Designing a minibinder against riboflavin synthase

The target is riboflavin synthase: MFTGLVEEMGTVRGVTRGEDSFTLEIGAGVVLDDVKLGDSIAVNGVCLSVTEFGADWFRVGLAPETLRRTDLGDLTEGMRVNLERSVLPTTRMGGHYVQGHVDGTGRIASFEREADALWVRIETDPALMKYVVEKGYVAVDGTSLTVVETGADWFTLTLVAHTQPLIVLPTKAPGDRVNIEADIMAKYAEKILEARR

The starting binder is: RSPIEDEMKDIWEDLLGQVKSDDFGAKASDQDQWMAYLYLHIAAQILLGDEEPEELEKHKGETLEQKKARFMKHANKVIKIIKKYQ

Co-folded model of the target and the binder:
Amino acid sequence: MFTGLVEEMGTVRGVTRGEDSFTLEIGAGVVLDDVKLGDSIAVNGVCLSVTEFGADWFRVGLAPETLRRTDLGDLTEGMRVNLERSVLPTTRMGGHYVQGHVDGTGRIASFEREADALWVRIETDPALMKYVVEKGYVAVDGTSLTVVETGADWFTLTLVAHTQPLIVLPTKAPGDRVNIEADIMAKYAEKILEARR
Amino acid sequence: RSPIEDEMKDIWEDLLGQVKSDDFGAKASDQDQWMAYLYLHIAAQILLGDEEPEELEKHKGETLEQKKARFMKHANKVIKIIKKYQ
């Protein structure tokens, strides 16, 4: 379980294909404090288990489905990724409830400056948009963000100046994929309404 | 169609509406907003039978009344948080 408050950006050191798995090696710092094998770390909002680590790096195994269904399939050496450790009982609470179970991907349609804020427009599957509502939360590459505007297959976000250097989203370009996790409460609300029918 | 399940669903939807309200969002601390979301998530898992396998095993054979008691344990924590800001 995660908050969507990114702790640091890591750097991809390599993606290695094994016989039965894909391995992602990530350079990191803060998220490796007290790390143990099997710990959960969100990488661009994807909850992954640590299989190996050193002083400034860790490795995770990726299923082929994870590579296809998330932007982790786009990663190459030198790219940046958002990192967050799973919550502890003493974790400072902020953001919203993030599972680390990506619902799908979107593509960045545009960036637009308004004073020192950065507007980001993201296009995605219309099927996801029923869970993305104005003033609600969405996790984009594991960052908890407030939705500003929505349409049939798109939504917008604003990033305040303070946030921009801390997360991966501003390092991407139009056409790049982003991972999207909808607010689980919207999904539960739908399931509860359907159970009434 | 259980009246007990319908009661839990009504409570959950009402609490979600309050937690998502502009009034609560404007007044409540980030910590309290996060904790309210967490408790609502746990309550939804109980209501829908969507808990982790270990938790489901711990409660194997529970009655609907026992399930409601577990649900209300978390729903009451949401109510307590909301009341801080009323």
């Amino acid at each position: 379980m995660f908050t969507g408050l990114v702790e640091e950006m890591g750097t991809v050191r390599g993606v290695t294909r094994g016989e039965d798995s894909f391995t992602l090696e990530i350079g990191a710092g803060v998220v490796l404090d007290d790390v143990k094998l099997g710990d959960s770390i969100a990488v661009n909002g994807v909850c992954l288990s640590v299989t190996e680590f050193g002083a400034d790096w860790f490795r995770v195994g990726l299923a082929p489905e994870t590579l296809r269904r998330t932007d982790l399939g786009d990663l190459t050496e030198g790219m940046r990724v958002n990192l967050e450790r799973s919550v502890l009982p003493t974790t400072r609470m902020g953001g919203h409830y993030v599972q680390g179970h990506v619902d799908g991907t979107g593509r960045i349609a545009s960036f637009e400056r308004e004073a020192d804020a950065l507007w980001v427009r993201i296009e995605t599957d219309p099927a996801l948009m029923k869970y993305v509502v104005e003033k609600g939360y969405v996790a984009v590459d594991g960052t908890s963000l407030t939705v500003v505007e929505t349409g049939a297959d798109w939504f917008t976000l604003t990033l305040v100046a303070h946030t921009q250097p801390l997360i991966v989203l501003p390092t991407k370009a139009p056409g790049d994929r982003v991972n999207i996790e909808a607010d689980i409460m919207a999904k539960y609300a739908e399931k509860i309404l359907e159970a009434r029918r | 169609r259980s009246p007990i399940e319908d009661e839990m669903k009504d409570i959950w939807e009402d609490l979600l509406g309050q937690v998502k309200s502009d009034d609560f969002g404007a007044k409540a601390s980030d910590q309290d907003q996060w904790m309210a979301y967490l408790y609502l998530h746990i309550a939804a898992q109980i209501l829908l039978g969507d808990e982790e396998p270990e938790e489901l095993e711990k409660h194997k054979g529970e009655t609907l009344e026992q399930k409601k008691a577990r649900f209300m344990k978390h729903a009451n924590k949401v109510i307590k948080i909301i009341k801080k800001y009323q």

Every structure and binding outcome here comes from computation, and none from measurement.

1. Problem: Is the binder with D50->N predicted to be stronger, weaker or unchanged? Solution: About unchanged. The mutation removes a negative charge from a binder loop, but neither version settles convincingly on the target, so there are no contacts to compare. The starting binder remains the parent, the best design so far and the basis of the next mutant.

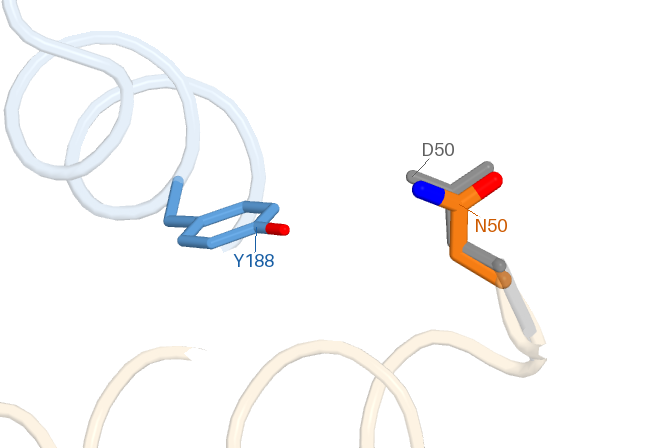
D50->N near target Y188, with the old side chain in gray, the new one in orange and the target in blue. Dashes in these pictures mark polar contacts in a single prediction; the text follows the consensus of the predictions, so the two can differ.

2. Problem: Does D10->R + L40->F sacrifice binding strength? Solution: Yes, predicted strength falls. The pair reverses a charge in binder helix 1 and enlarges a hydrophobic side chain in helix 3. Without a reliable placement on the target, neither mutation can be singled out. Both are dropped.

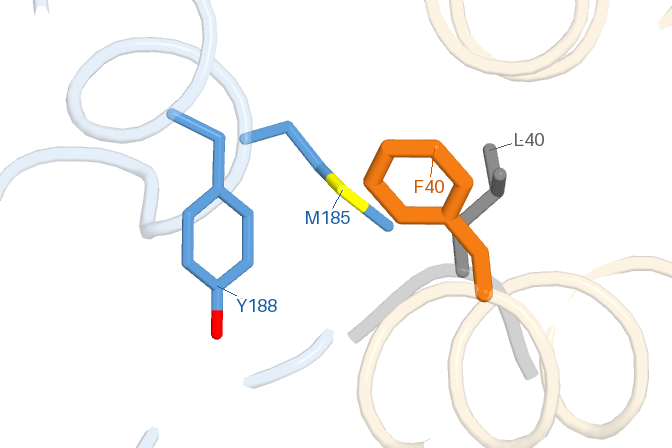
L40->F with target M185 and Y188.

3. Problem: Weaker or stronger: the binder with K20->Y? Solution: Stronger, in the prediction. The binder now takes up a definite position, with the new tyrosine in helix 1 hydrogen-bonding to target D183 and resting against target M185. A ring tipped with a hydroxyl plausibly suits this partly greasy, partly polar patch. The mutant becomes the parent.

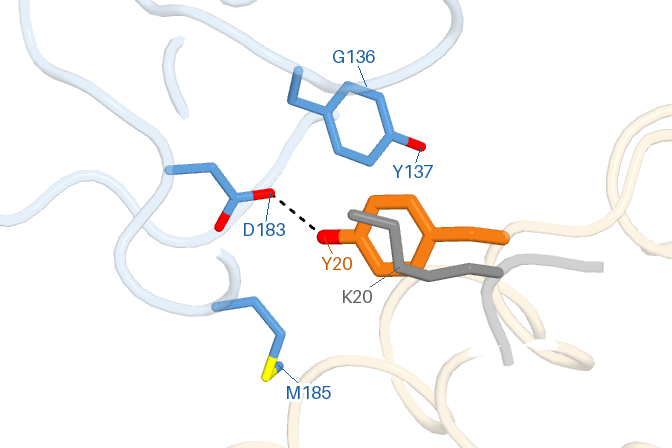
K20->Y with target Y137, D183 and M185.

4. Problem: Sort E13->L + D50->M into one of three bins: stronger binder, weaker binder or no change. Solution: A far stronger predicted binder. In helix 1, position 13 trades a salt bridge with target R196 for packing against target I192 and L193. Loop position 50 trades a hydrogen bond to target Y188 for packing against that ring and target K191. Binder L16 and W34 also gain contacts, while binder D22 and Y37 lose some. Covering the target helix's nonpolar surface probably drives the gain, though each mutation's share is unknown. Both carry forward.

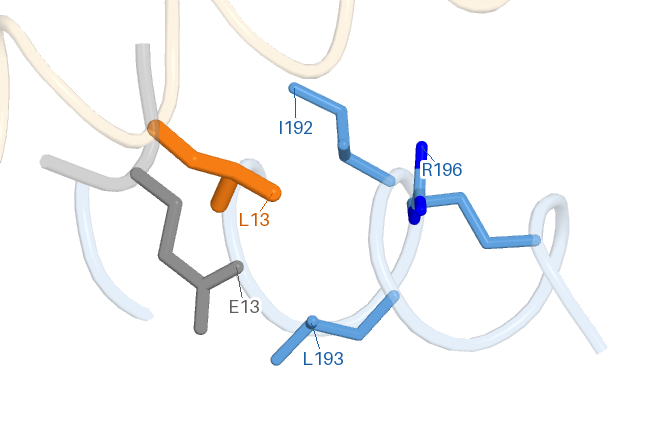
E13->L with target I192, L193 and R196.

5. Problem: Does Y37->Q cost binding strength? Solution: No, modelled strength improves. The helix 3 tyrosine touches target H96, Y97 and Y137, hydrogen-bonding to the last. Glutamine keeps the H96 contact and bonds to the backbone of target Y97 instead. Its slim, flexible amide may fit this target loop better than a ring does. Q37 joins the parent.

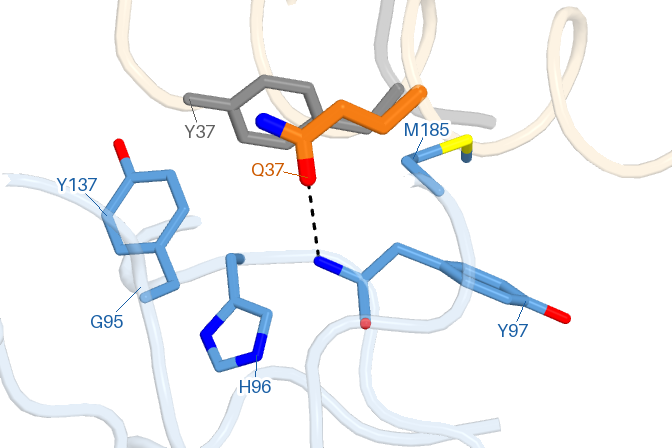
Y37->Q with target H96, Y97 and Y137.

6. Problem: Weaker or stronger: the binder with R1->S? Solution: Neither, by prediction. Arginine at the binder's tip only grazes target R197, and serine only brushes target A195 and R197, so little seems to be at stake. The parent stays.

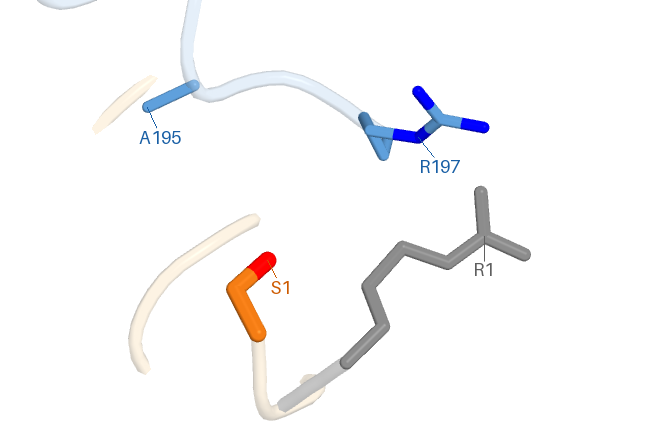
R1->S with target A195 and R197.

7. Problem: Which bin fits W12->M + W34->S: stronger, weaker or no change? Solution: Far weaker predicted binding. In helix 1, W12 spans target M185, Y188, A189 and I192, whereas methionine reaches only I192. In helix 3, W34 nestles among target M1, F2, T3, V87, M93, H96 and Y97, bonding to the backbones of F2 and H96. Serine touches only M93 and bonds to its backbone. Losing broad aromatic surfaces likely explains the drop, but the cost cannot be split between the sites. Both tryptophans stay.

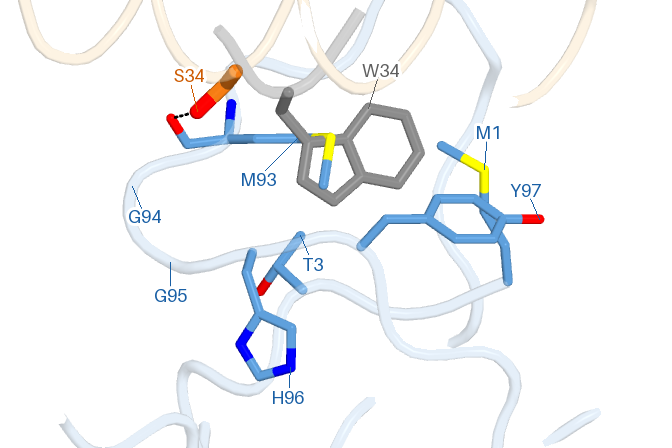
W34->S with target M1, T3, M93, H96 and Y97.

8. Problem: Does G25->R sacrifice binding strength? Solution: No, computed strength rises. Glycine in helix 2 makes no lasting contact, while arginine lies against target Y137 and hydrogen-bonds to the backbone of target K135. Its long reach seems to extend the interface. Binder D22 also regains a salt bridge with target K135, and binder R1 bonds to the backbone of target A195. This is the new parent.

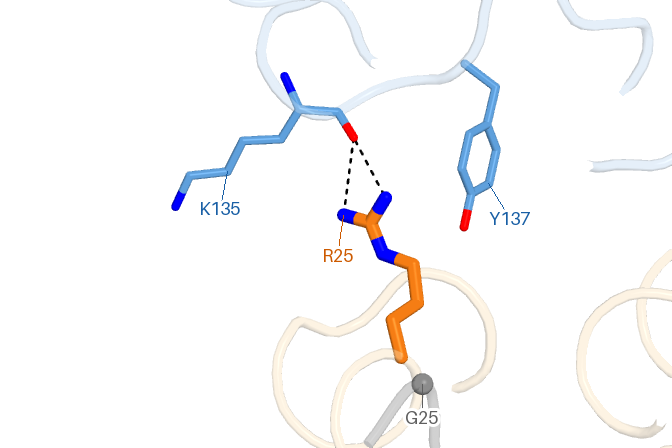
G25->R with target K135 and Y137.

9. Problem: Weaker or stronger: this parent with R1->S? Solution: Neither, as modelled. Binder R1 now hydrogen-bonds to the backbones of target A195, R196 and R197, and serine holds on to none of them. Bonds between chain ends may be worth little because such ends tend to be mobile and exposed to water. The parent is unchanged.

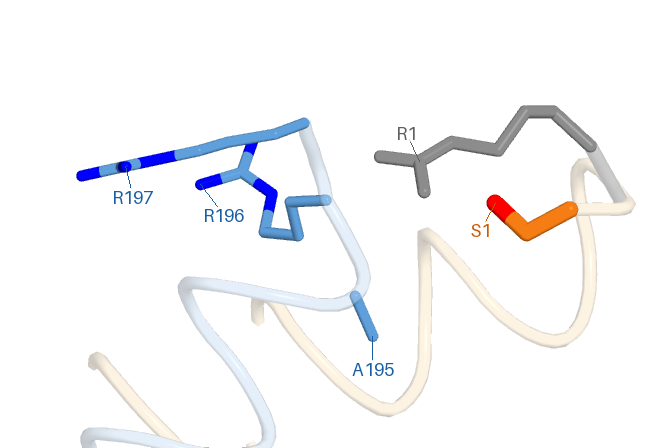
R1->S with target A195, R196 and R197.

10. Problem: Sort H41->M: stronger binder, weaker binder or no change? Solution: A weaker predicted binder. The helix 3 histidine both touches and hydrogen-bonds to target Y97 and Y188. Methionine keeps the packing and adds target M185, but loses those bonds, and a few contacts elsewhere slip. The two tyrosines appear to want a polar partner, and H41 stays.

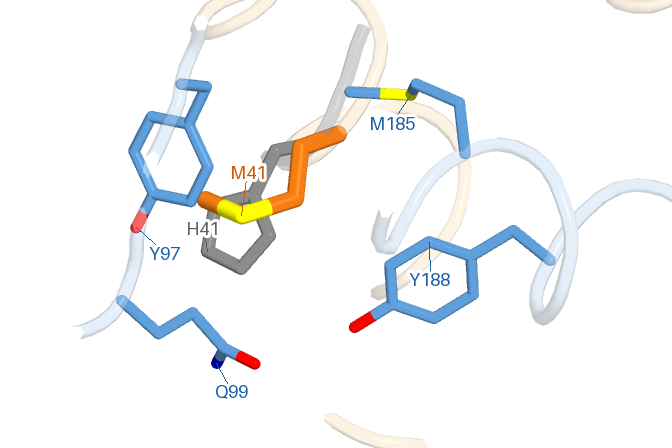
H41->M with target Y97, M185 and Y188.

11. Problem: Does D22->R + L48->F give up binding strength? Solution: Yes, binding is expected to weaken. In helix 2, the salt bridge from D22 to target K135 gives way to two positive charges side by side. In helix 3, phenylalanine meets the same target residues as leucine: Y188, K191 and I192. Repulsion is a plausible cause, but binder K9, L13 and L47 also lose contacts, so the larger ring may contribute. Neither mutation is kept.

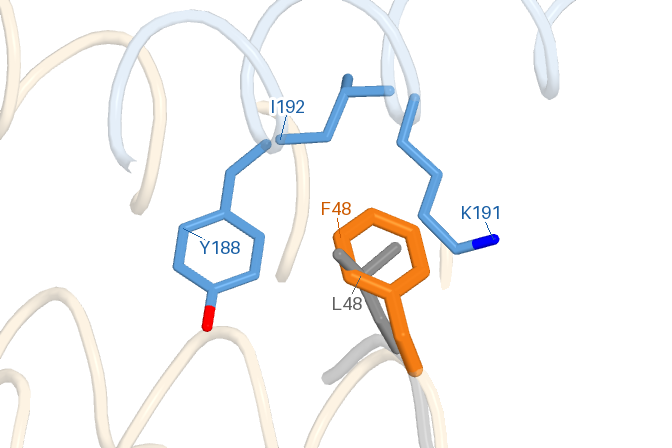
L48->F with target Y188, K191 and I192.

12. Problem: Weaker or stronger: the binder with D30->W? Solution: Weaker, the prediction says. Aspartate in helix 3 sits against target G94, and tryptophan adds target L5 and M93. Binder R1 loses its bond to target A195, but that looks dispensable in mutant 9, so the contacts do not explain the decline. D30 stays.

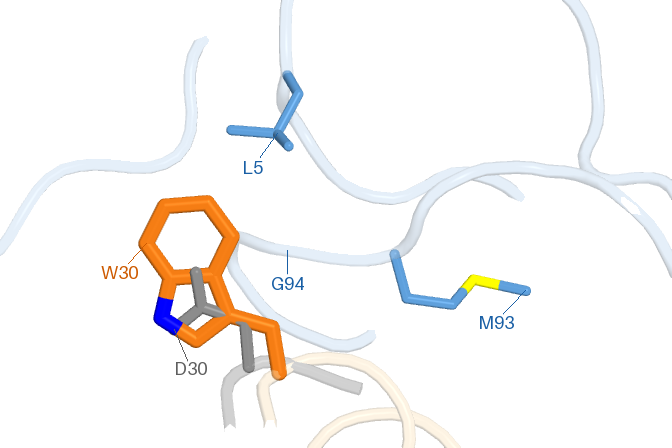
D30->W with target L5, M93 and G94.

13. Problem: Where does Q31->N belong: stronger, weaker or no change? Solution: No real change in predicted binding. Both amides lean on target M93 from helix 3, suggesting that the shorter one reaches far enough. The bond from binder R1 to target A195 disappears at no evident cost. The parent keeps Q31.

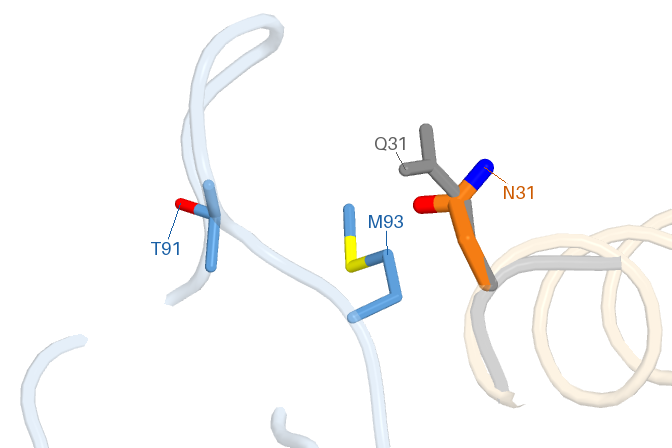
Q31->N with target T91 and M93.

14. Problem: Does R25->W + Q37->L sacrifice binding strength? Solution: Yes, modelled strength falls sharply. Tryptophan touches and hydrogen-bonds to target Y137, and leucine packs against target H96, Y97 and M185. However, the bonds to the backbones of target K135 and Y97 vanish, as does binder D22's salt bridge. Packing seems a poor substitute for these polar links, though neither mutation is tested alone. Both are discarded.

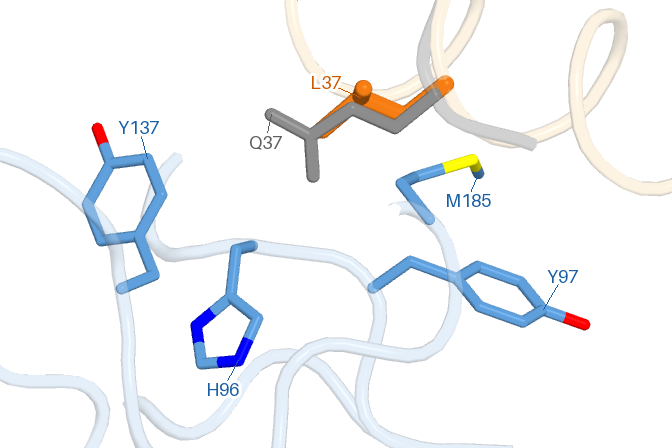
Q37->L with target H96, Y97, Y137 and M185.

15. Problem: Weaker or stronger: the binder with L48->A? Solution: Weaker, as computed. Leucine in helix 3 covers target Y188, K191 and I192, while alanine reaches only K191. Binder W12 also loses touch with target M185. A lone methyl group is probably too small for this nonpolar patch, and L48 stays.

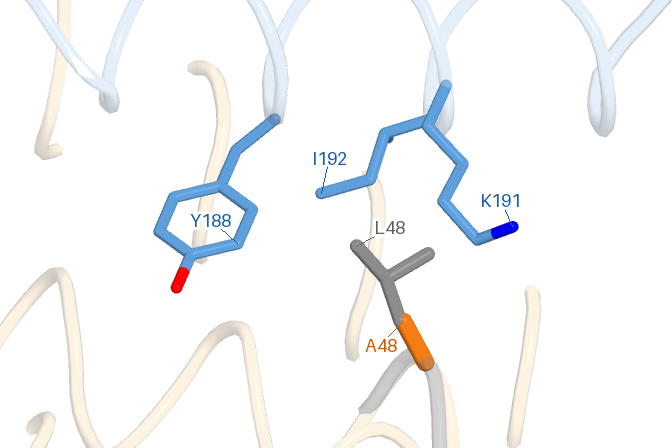
L48->A with target Y188, K191 and I192.

16. Problem: Sort K9->R: stronger binder, weaker binder or no change? Solution: Essentially no change is predicted. Either long, positive side chain in helix 1 lies along target I192 and R196. Arginine replaces lysine's hydrogen bond to the backbone of target A195 with packing there, apparently an even trade. The parent keeps K9.

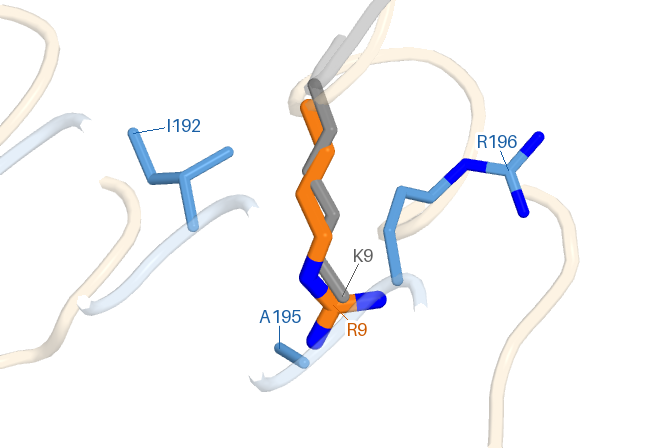
K9->R with target I192, A195 and R196.

The best design overall is mutant 8, which carries E13->L + K20->Y + G25->R + Y37->Q + D50->M. It has a confidently modelled interface and is predicted to bind far better than the starting binder.

Its sequence is: RSPIEDEMKDIWLDLLGQVYSDDFRAKASDQDQWMAQLYLHIAAQILLGMEEPEELEKHKGETLEQKKARFMKHANKVIKIIKKYQ

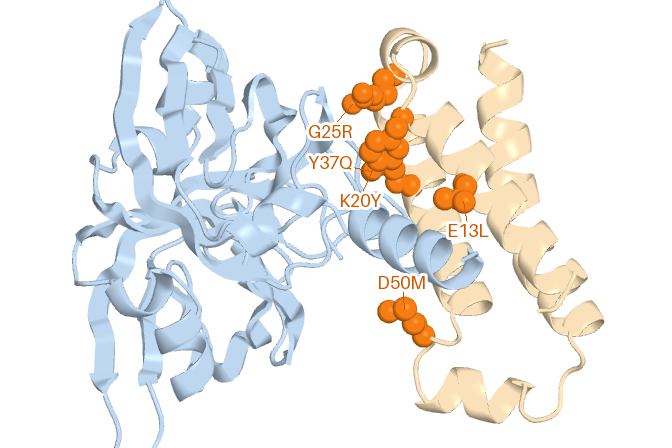
The whole final complex, with the target in pale blue, the binder in pale orange and side chains that differ from the start as orange spheres.

The predictions favor a binder that covers the target helix from M185 to L193 with sizeable hydrophobic side chains, here W12, L13, L48 and M50, and fills the loops around target F2 and H96 with a large aromatic, W34. Of these, only L48 is tested alone, so the case for the others rests on paired mutations and contacts.

Beside that packing, the predictions favor side chains that can make polar links. Binder Y20 bonds to target D183, binder H41 to target Y97 and Y188, and binder Q37 and R25 to the target backbone at Y97 and K135, respectively. Binder D22 supplies a negative charge next to target K135. Binder positions 1, 9 and 31 tolerate the substitutions tried.

The changes to avoid, by these predictions, are shrinking the hydrophobic anchors, replacing the polar partners with greasy side chains, putting tryptophan at binder position 30 and, probably, placing a positive charge at binder position 22.